# Design review: a minibinder against a GerMN domain-containing protein

The target is a GerMN domain-containing protein from Bacteroidota, possibly just one domain of it. Its site combines a largely hydrophobic N-terminal helix, strands bearing both nonpolar and charged side chains, and neighbouring loops.

Target sequence: MLLKRKTLRLGLILFTMFVSGAWLMHKFYVSLSEIRYNTETERFEVSMRIFPDDLDRALMERSGIHTQLATELEHQGADSLLMAYILEDFSIQVDGKEIELEYLGKEPESDAIWCYLESAKVGTPGTITVRNEILTEYFLDQINIIQVYHGKWNKGLMLNRNQISGKLTLGGD

The starting binder, a helical protein of 63 residues: MESLKEEFRKFLEELERREGANPSEAMELLEEFKKLTSDEELEDELEQIFIEFLKIMFEKRRR

In silico complex, binder last:
């Protein structure tokens, strides 16, 4: 199908140019979460990399408070508000059962913040379902990337406002 | 070979080089590429390539 692929390539180039010309000032609405199962502790470990100004927007809408995350003016209640928001809008089910997650804290890094969670002990997981609604209520184009690790196995999920959860059967040893 | 995956990577690299490119444009490109196959494994591989692209863009972007 070489000829069909060349015709397609031209069509996709033209489509891309058309779409790109319409979007001049578009913000990057992405978060990245990494979920690792630690076989020694038998717990899931979660790290989330999220832009603090996007979080400030969400927390303002929910609480009326300017949190000013990752700045010298960070509100004294910001950590508690962020904790509550994350635990409400993010969850993990293992083999059909929601697991308990604990917020461990946050730290700034460059233009983002890292937020850390840890689960209660969970026996060897077979299937997980990840729900991540963070920021999707406030930004139409928000994409929440999740990379899941189990031993040498890993796989990514791409969640957004139209698909707030994803299911993976864990491989690896 | 070549393949649909290699073509998709080339288009994503072109989008990355353009000022103003964003995840929504890359998503639309992904959806168009998925229409070119009915192979679920290939669709999944295209999604994994897209996810890697977004991770790279996230690391390069500043607010």

All structures and effects on binding described here are computed, and none has been measured. Each step modifies the running best, initially the starting binder, and is compared with it.

## Step 1: Glu25Val + Asp44Glu

Binder Glu25, in helix 2, rests against target Val19 and Trp23, while Asp44, in helix 3, forms a salt bridge with target Lys155. The pair of changes underperforms in silico and is dropped. Glu44 keeps the bridge, but Val25 makes no lasting contact, and binder Arg63 loses its backbone hydrogen bond to target Asp111. Valine may be too short, though neither change is tested alone.

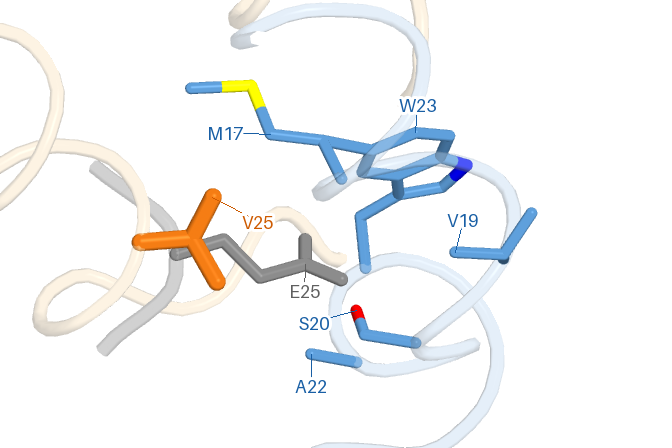
Glu25Val, with the old side chain in gray, the new one in orange and target residues, including Val19 and Trp23, in blue. These views use one predicted model apiece and draw its polar contacts as dashes; the text goes by what most predictions agree on, which may be fewer bonds.

## Step 2: Leu36Asp + Gln48Thr

In binder helix 2, Leu36 touches target Leu8; in helix 3, Gln48 lies against target Lys155 and hydrogen-bonds to the Gly156 backbone. The variant is less likely to bind, by the model, and is set aside. Both positions lose their contacts and the binder shifts. Aspartate probably suits a hydrophobic partner poorly, and threonine lacks glutamine's reach.

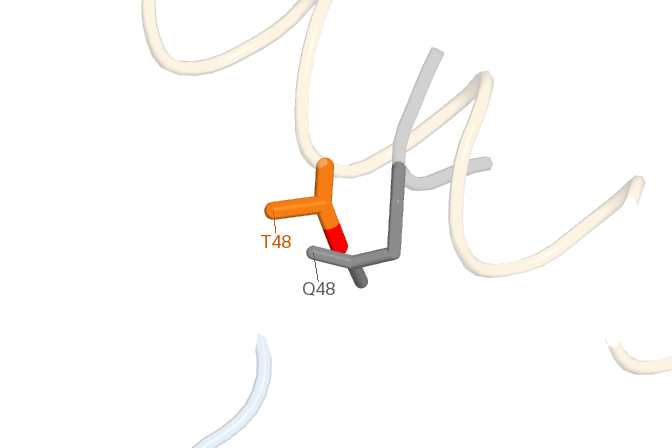
Gln48Thr, with the old binder superimposed on the new pose.

## Step 3: Asn22Phe + Arg63Asn

Binder Asn22, in the loop before helix 2, touches target His26. The binder's terminal Arg63 forms salt bridges with target Asp53 and Asp54, hydrogen-bonds to Phe28 and Asp111, touches Phe51 and sits near the like-charged Lys27. These changes are predicted to diminish binding and are not kept. In a shifted pose, Phe22 still meets target His26, but Asn63 only grazes Asp111. Lost charge pairing is a plausible cause.

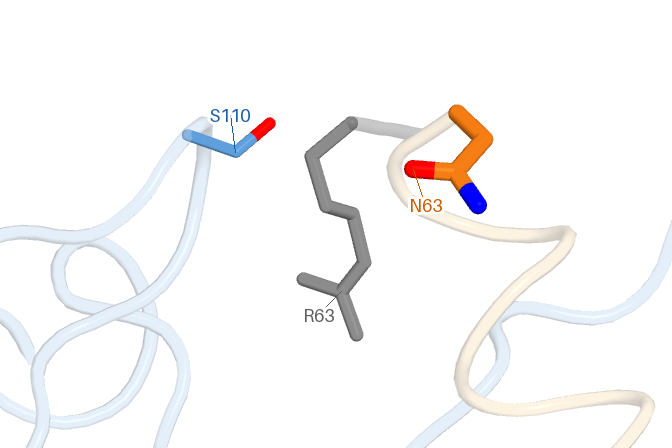
Arg63Asn near target Ser110, with the old binder overlaid on the new pose.

## Step 4: Met57Tyr + Arg63Thr

Met57, in binder helix 3, leans on target Phe28, and Arg63 holds the target's Asp53 and Asp54. Replacing both underperforms in silico, so the running best stands. The binder moves, Tyr57 leaves target Phe28, and Thr63 merely brushes target Glu109. Either loss could account for the result.

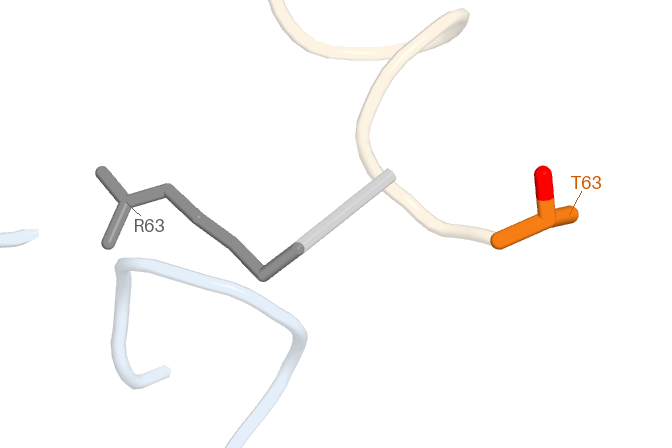
Arg63Thr, with the old binder laid over the new pose.

## Step 5: Leu15Gly

Leu15, in binder helix 1, has no consistent target contact. Glycine here is predicted to diminish binding and is discarded. It makes glancing contact with target Trp23, the pose shifts, and binder Pro23 leaves target Val30. Because glycine is flexible and has no side chain to bury, it may loosen the helix.

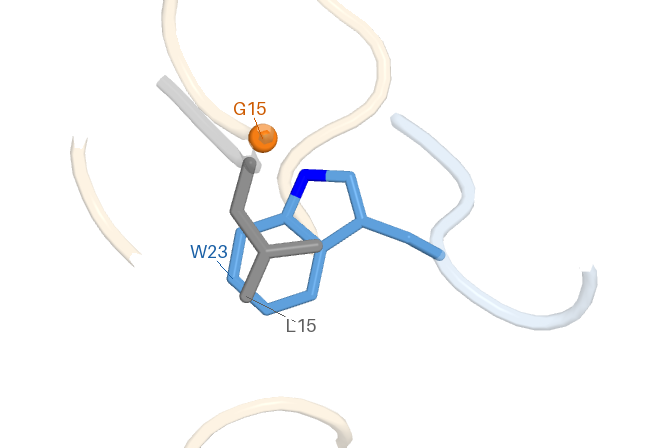
Leu15Gly beside target Trp23, with the old binder aligned to the new pose.

## Step 6: Ala21Trp

Binder Ala21 sits in the loop after helix 1, without a steady partner on the target. With tryptophan, the design is more likely to bind, by the model, and becomes the running best. Trp21 reaches target Phe28, while binder Gln48 and Arg63 gain packing against target Gly156 and Lys27, respectively. The large ring probably covers aromatic surface that alanine cannot reach.

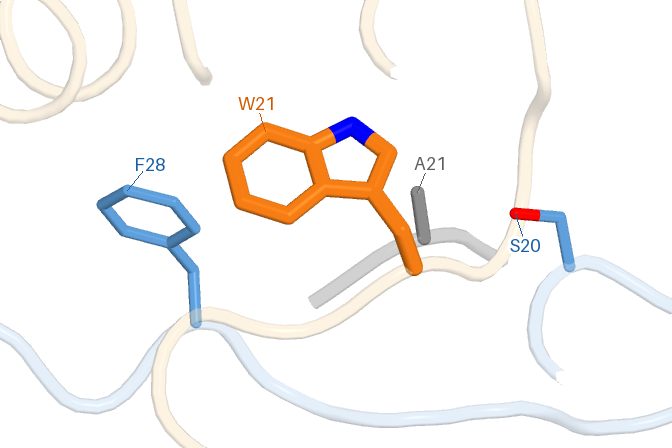
Ala21Trp with target Ser20 and Phe28.

## Step 7: Phe11Ala + Arg62Lys

Phe11, in binder helix 1, touches target Leu12 in the starting complex but has no stable contact in the running best. Arg62, in the binder's tail, skims target Ser110 and Asp111. Predicted binding is about unchanged, and the pair is not adopted. Ala11 stays clear of the target and Lys62 settles against target Asp111. Removing an unengaged ring while conserving the tail's charge apparently costs little.

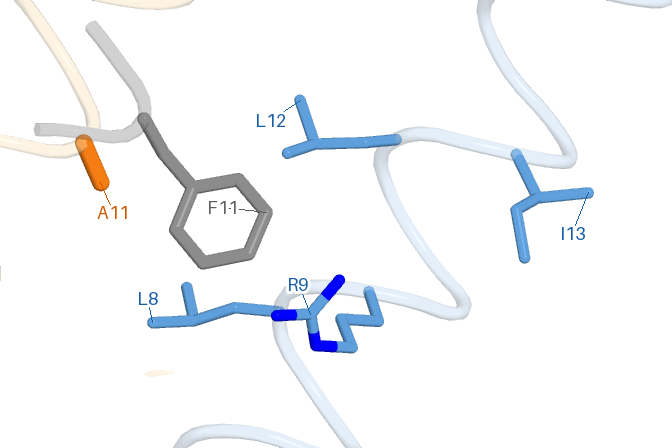
Phe11Ala with target Leu8, Arg9, Leu12 and Ile13.

## Step 8: Gln48Met + Arg63Gly

Binder Gln48 contacts target Lys155 and Gly156, and Arg63 retains its network around target Asp53 and Asp54. The variant underperforms in silico and goes no further. Neither new residue holds a contact, and the binder repositions. Methionine cannot replace the amide's hydrogen bond, nor glycine the salt bridges, so both may contribute.

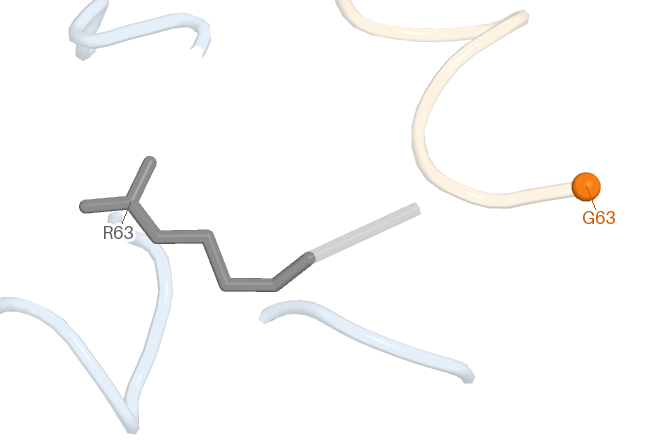
Arg63Gly, with the old binder superimposed on the new pose.

## Step 9: Phe11Ala + Lys55Ala

Binder Phe11 is still unengaged, while Lys55, in helix 3, touches target Leu32 and Ile145 and hydrogen-bonds to Gln147. The double alanine variant is about as likely to bind, by the model, so the running best stays. Ala55 retains only target Leu32, and a shift brings binder Leu30 onto target Met158. The lysine's other contacts seem dispensable, or the new packing offsets them.

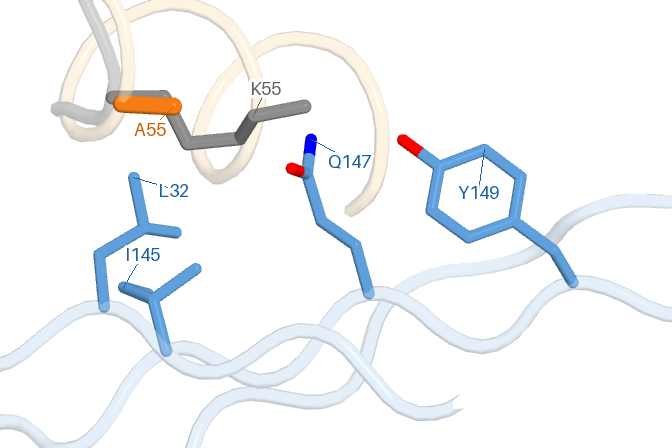
Lys55Ala with target Leu32, Ile145, Gln147 and Tyr149.

## Step 10: Phe58Gln + Arg62Lys

Phe58, late in binder helix 3, nestles among target Phe28, Val30, Leu32, Arg49 and Phe51; Arg62 only skims target Ser110 and Asp111. The pair is predicted to boost binding, and both changes are carried forward. Gln58 keeps most of the packing, adds target Ser31, and hydrogen-bonds to the backbones of Val30 and Arg49 and to the Arg49 side chain. Lys62 just grazes target Asp111. Satisfying the strands' polar groups is the likelier explanation, since Arg62Lys is also part of the neutral step 7, but Phe58Gln is never tested alone.

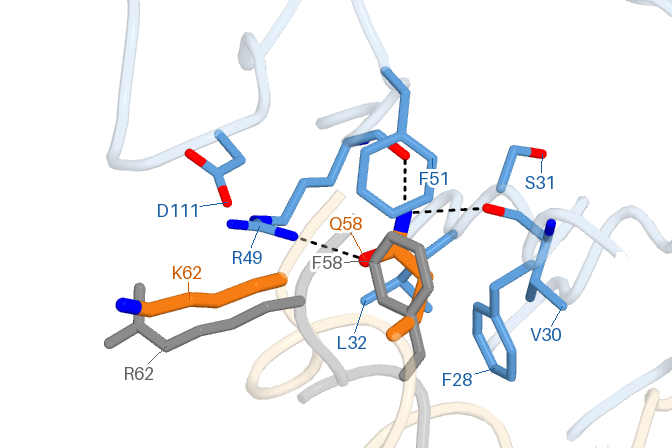
Phe58Gln + Arg62Lys with target residues including Val30, Arg49, Phe51 and Asp111.

## Step 11: Asn22Ser + Met57Gln

Binder Asn22 rests on target His26, and Met57 on target Phe28. This variant outperforms the running best in silico and replaces it. Ser22 adds a hydrogen bond to target His26, Gln57 stays on Phe28, and binder Arg61 gains contact with target Phe51. The new bond may secure the loop, although the two changes cannot be separated.

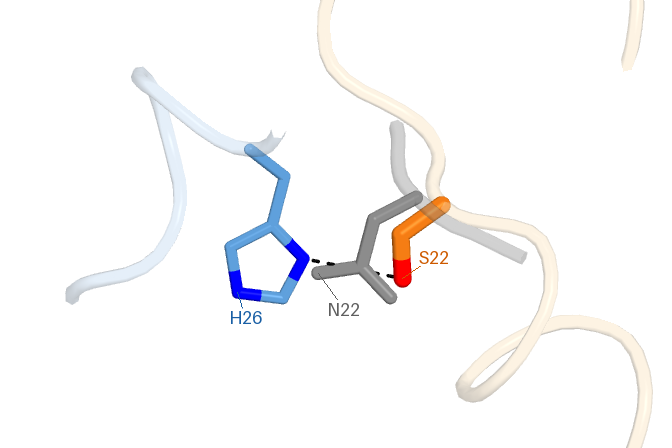
Asn22Ser with target His26.

## Step 12: Arg61Ser + Arg63Gln

In the binder's tail, Arg61 lies against target Phe28 and Phe51, and Arg63 pairs with target Asp53 and Asp54. By the model, the variant is less likely to bind, so both arginines stay. Ser61 keeps only Phe28. Gln63 touches target Phe51 and Asp53 and hydrogen-bonds to Asp54, but the salt bridges are gone. Shorter, neutral side chains probably serve this aromatic and acidic patch less well.

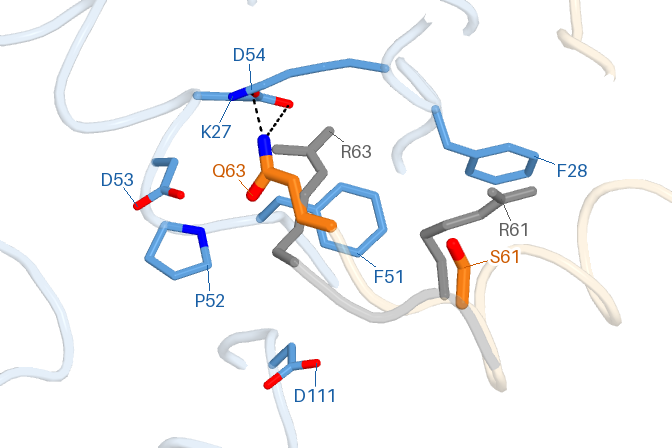
Arg61Ser + Arg63Gln with target residues including Phe28, Phe51, Asp53 and Asp54.

## Step 13: Phe11Leu + Pro23Tyr

Binder Phe11 now touches target Leu12 again, and Pro23, opening helix 2, sits on target Phe28 and Val30. The changes are predicted to diminish binding sharply and are rejected. Both positions keep their partners and Tyr23 adds target Ile143, while binder Arg63 loses its bond to target Asp111. These contacts hardly explain so large a drop; proline may be needed to shape the start of the helix.

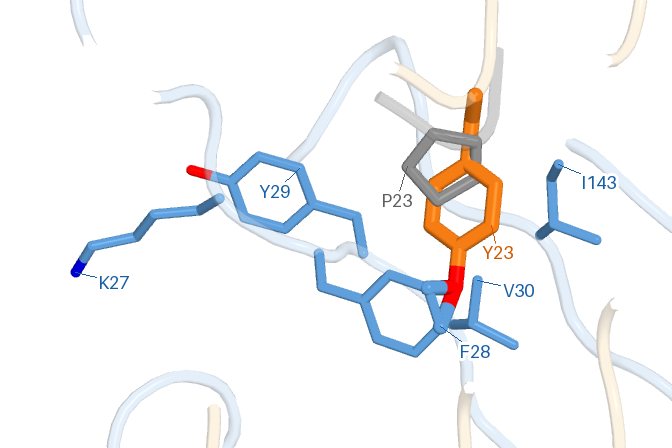
Pro23Tyr with target residues including Phe28, Val30 and Ile143.

## Step 14: Glu25Ile + Gln57Asp

Binder Glu25 lies against target Phe15, Phe18 and Trp23, and Gln57 against target Phe28. The variant underperforms by a wide margin in silico and is dropped. Ile25 trades the aromatic group for target Met17. Asp57 stays on target Phe28, but binder Gln58 loses that ring and Arg61 loses target Phe51. As in step 1, a beta-branched residue may fit position 25 poorly; aspartate may also unsettle helix 3.

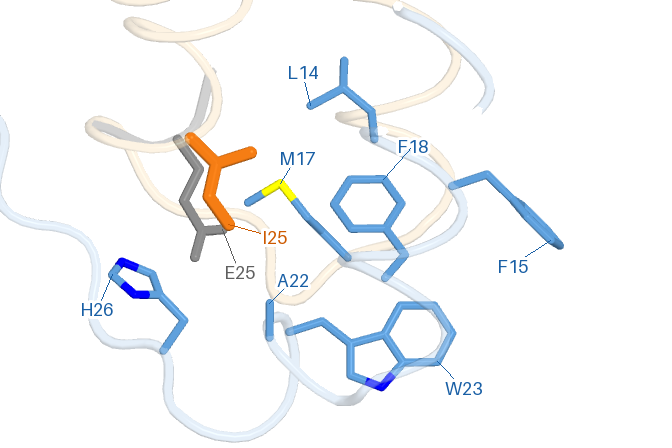
Glu25Ile with target residues including Phe15, Met17, Phe18 and Trp23.

## Step 15: Leu54Phe

Leu54, in binder helix 3, fits against target Ile143 and Ile145. Phenylalanine makes the design far less likely to bind, by the model, so leucine remains. The ring keeps both partners and adds target Val30, while binder Arg61 loses target Phe51. The contacts alone do not account for this, but the bulkier side chain may crowd a snug site.

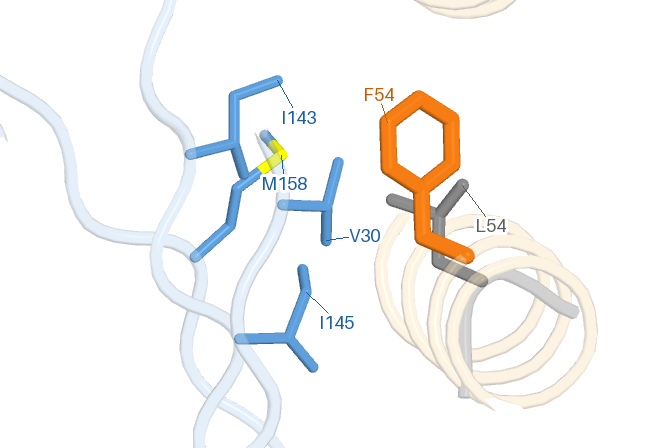
Leu54Phe with target Val30, Ile143, Ile145 and Met158.

## Step 16: Gln48His + Arg61Gly

Binder Gln48 touches target Lys155 and bonds to the Gly156 backbone, while Arg61 covers target Phe28 and Phe51. Together the changes are predicted to diminish binding greatly, and neither is kept. His48 disengages, Gly61 only brushes target Phe51 and Asp111, and binder Arg63 loses its hydrogen bonds to target Phe28 and Asp111. A looser tail and the lost glutamine bond could both contribute.

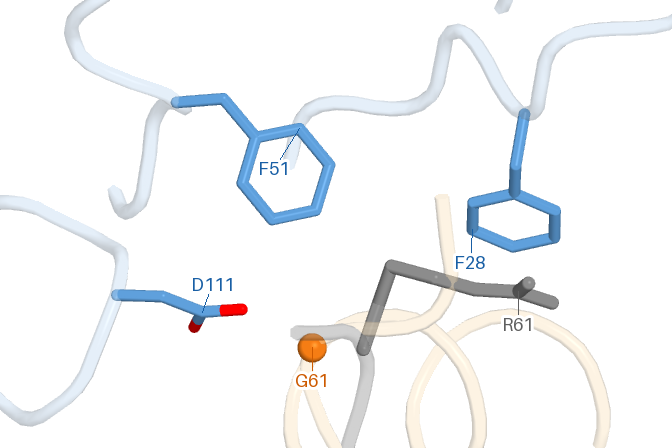
Arg61Gly with target Phe28, Phe51 and Asp111.

## The resulting design: Ala21Trp + Asn22Ser + Met57Gln + Phe58Gln + Arg62Lys

The overall best is the design from step 11, which includes the changes from steps 6 and 10. It far outperforms the starting binder in silico, and its interface is predicted with confidence.

Final sequence: MESLKEEFRKFLEELERREGWSPSEAMELLEEFKKLTSDEELEDELEQIFIEFLKIQQEKRKR

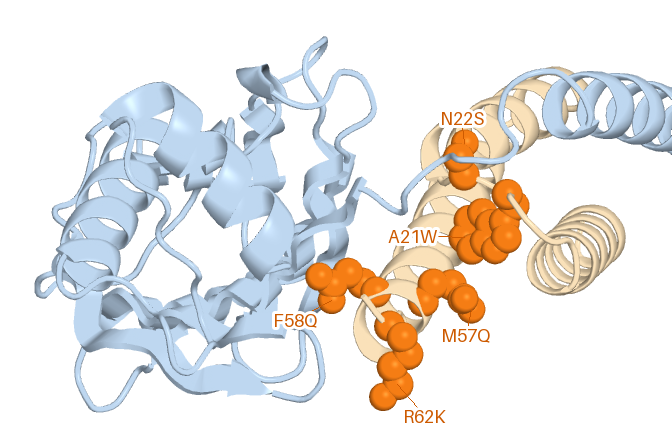
The whole final complex, with the target in pale blue, the binder in pale orange and side chains that differ from the start as orange spheres.

## What this target wants from a binder

The predictions favor surrounding target Phe28 with binder Trp21, Pro23, Gln57, Gln58 and Arg61; of the gains, only that of Trp21 is isolated. They also favor polar side chains that both pack and hydrogen-bond: Gln58 at target Val30 and Arg49, Ser22 at target His26, and Gln48 at target Gly156. Binder Phe50, Ile51 and Leu54 cover the hydrophobic strand surface, with leucine strongly preferred over phenylalanine at 54. Arginine at 63 suits target Asp53 and Asp54: every variant replacing it underperforms in silico, though each carries a second change.

Binder positions 11, 55 and 62 appear more tolerant. The predictions argue against glycine at 15 and, from paired changes only, against glycine or serine at 61, tyrosine at 23, beta-branched residues at 25, aspartate at 36, and aspartate or tyrosine at 57. Bulk appears to help where it reaches uncovered surface, as at 21, but an added contact alone does not ensure better predicted binding.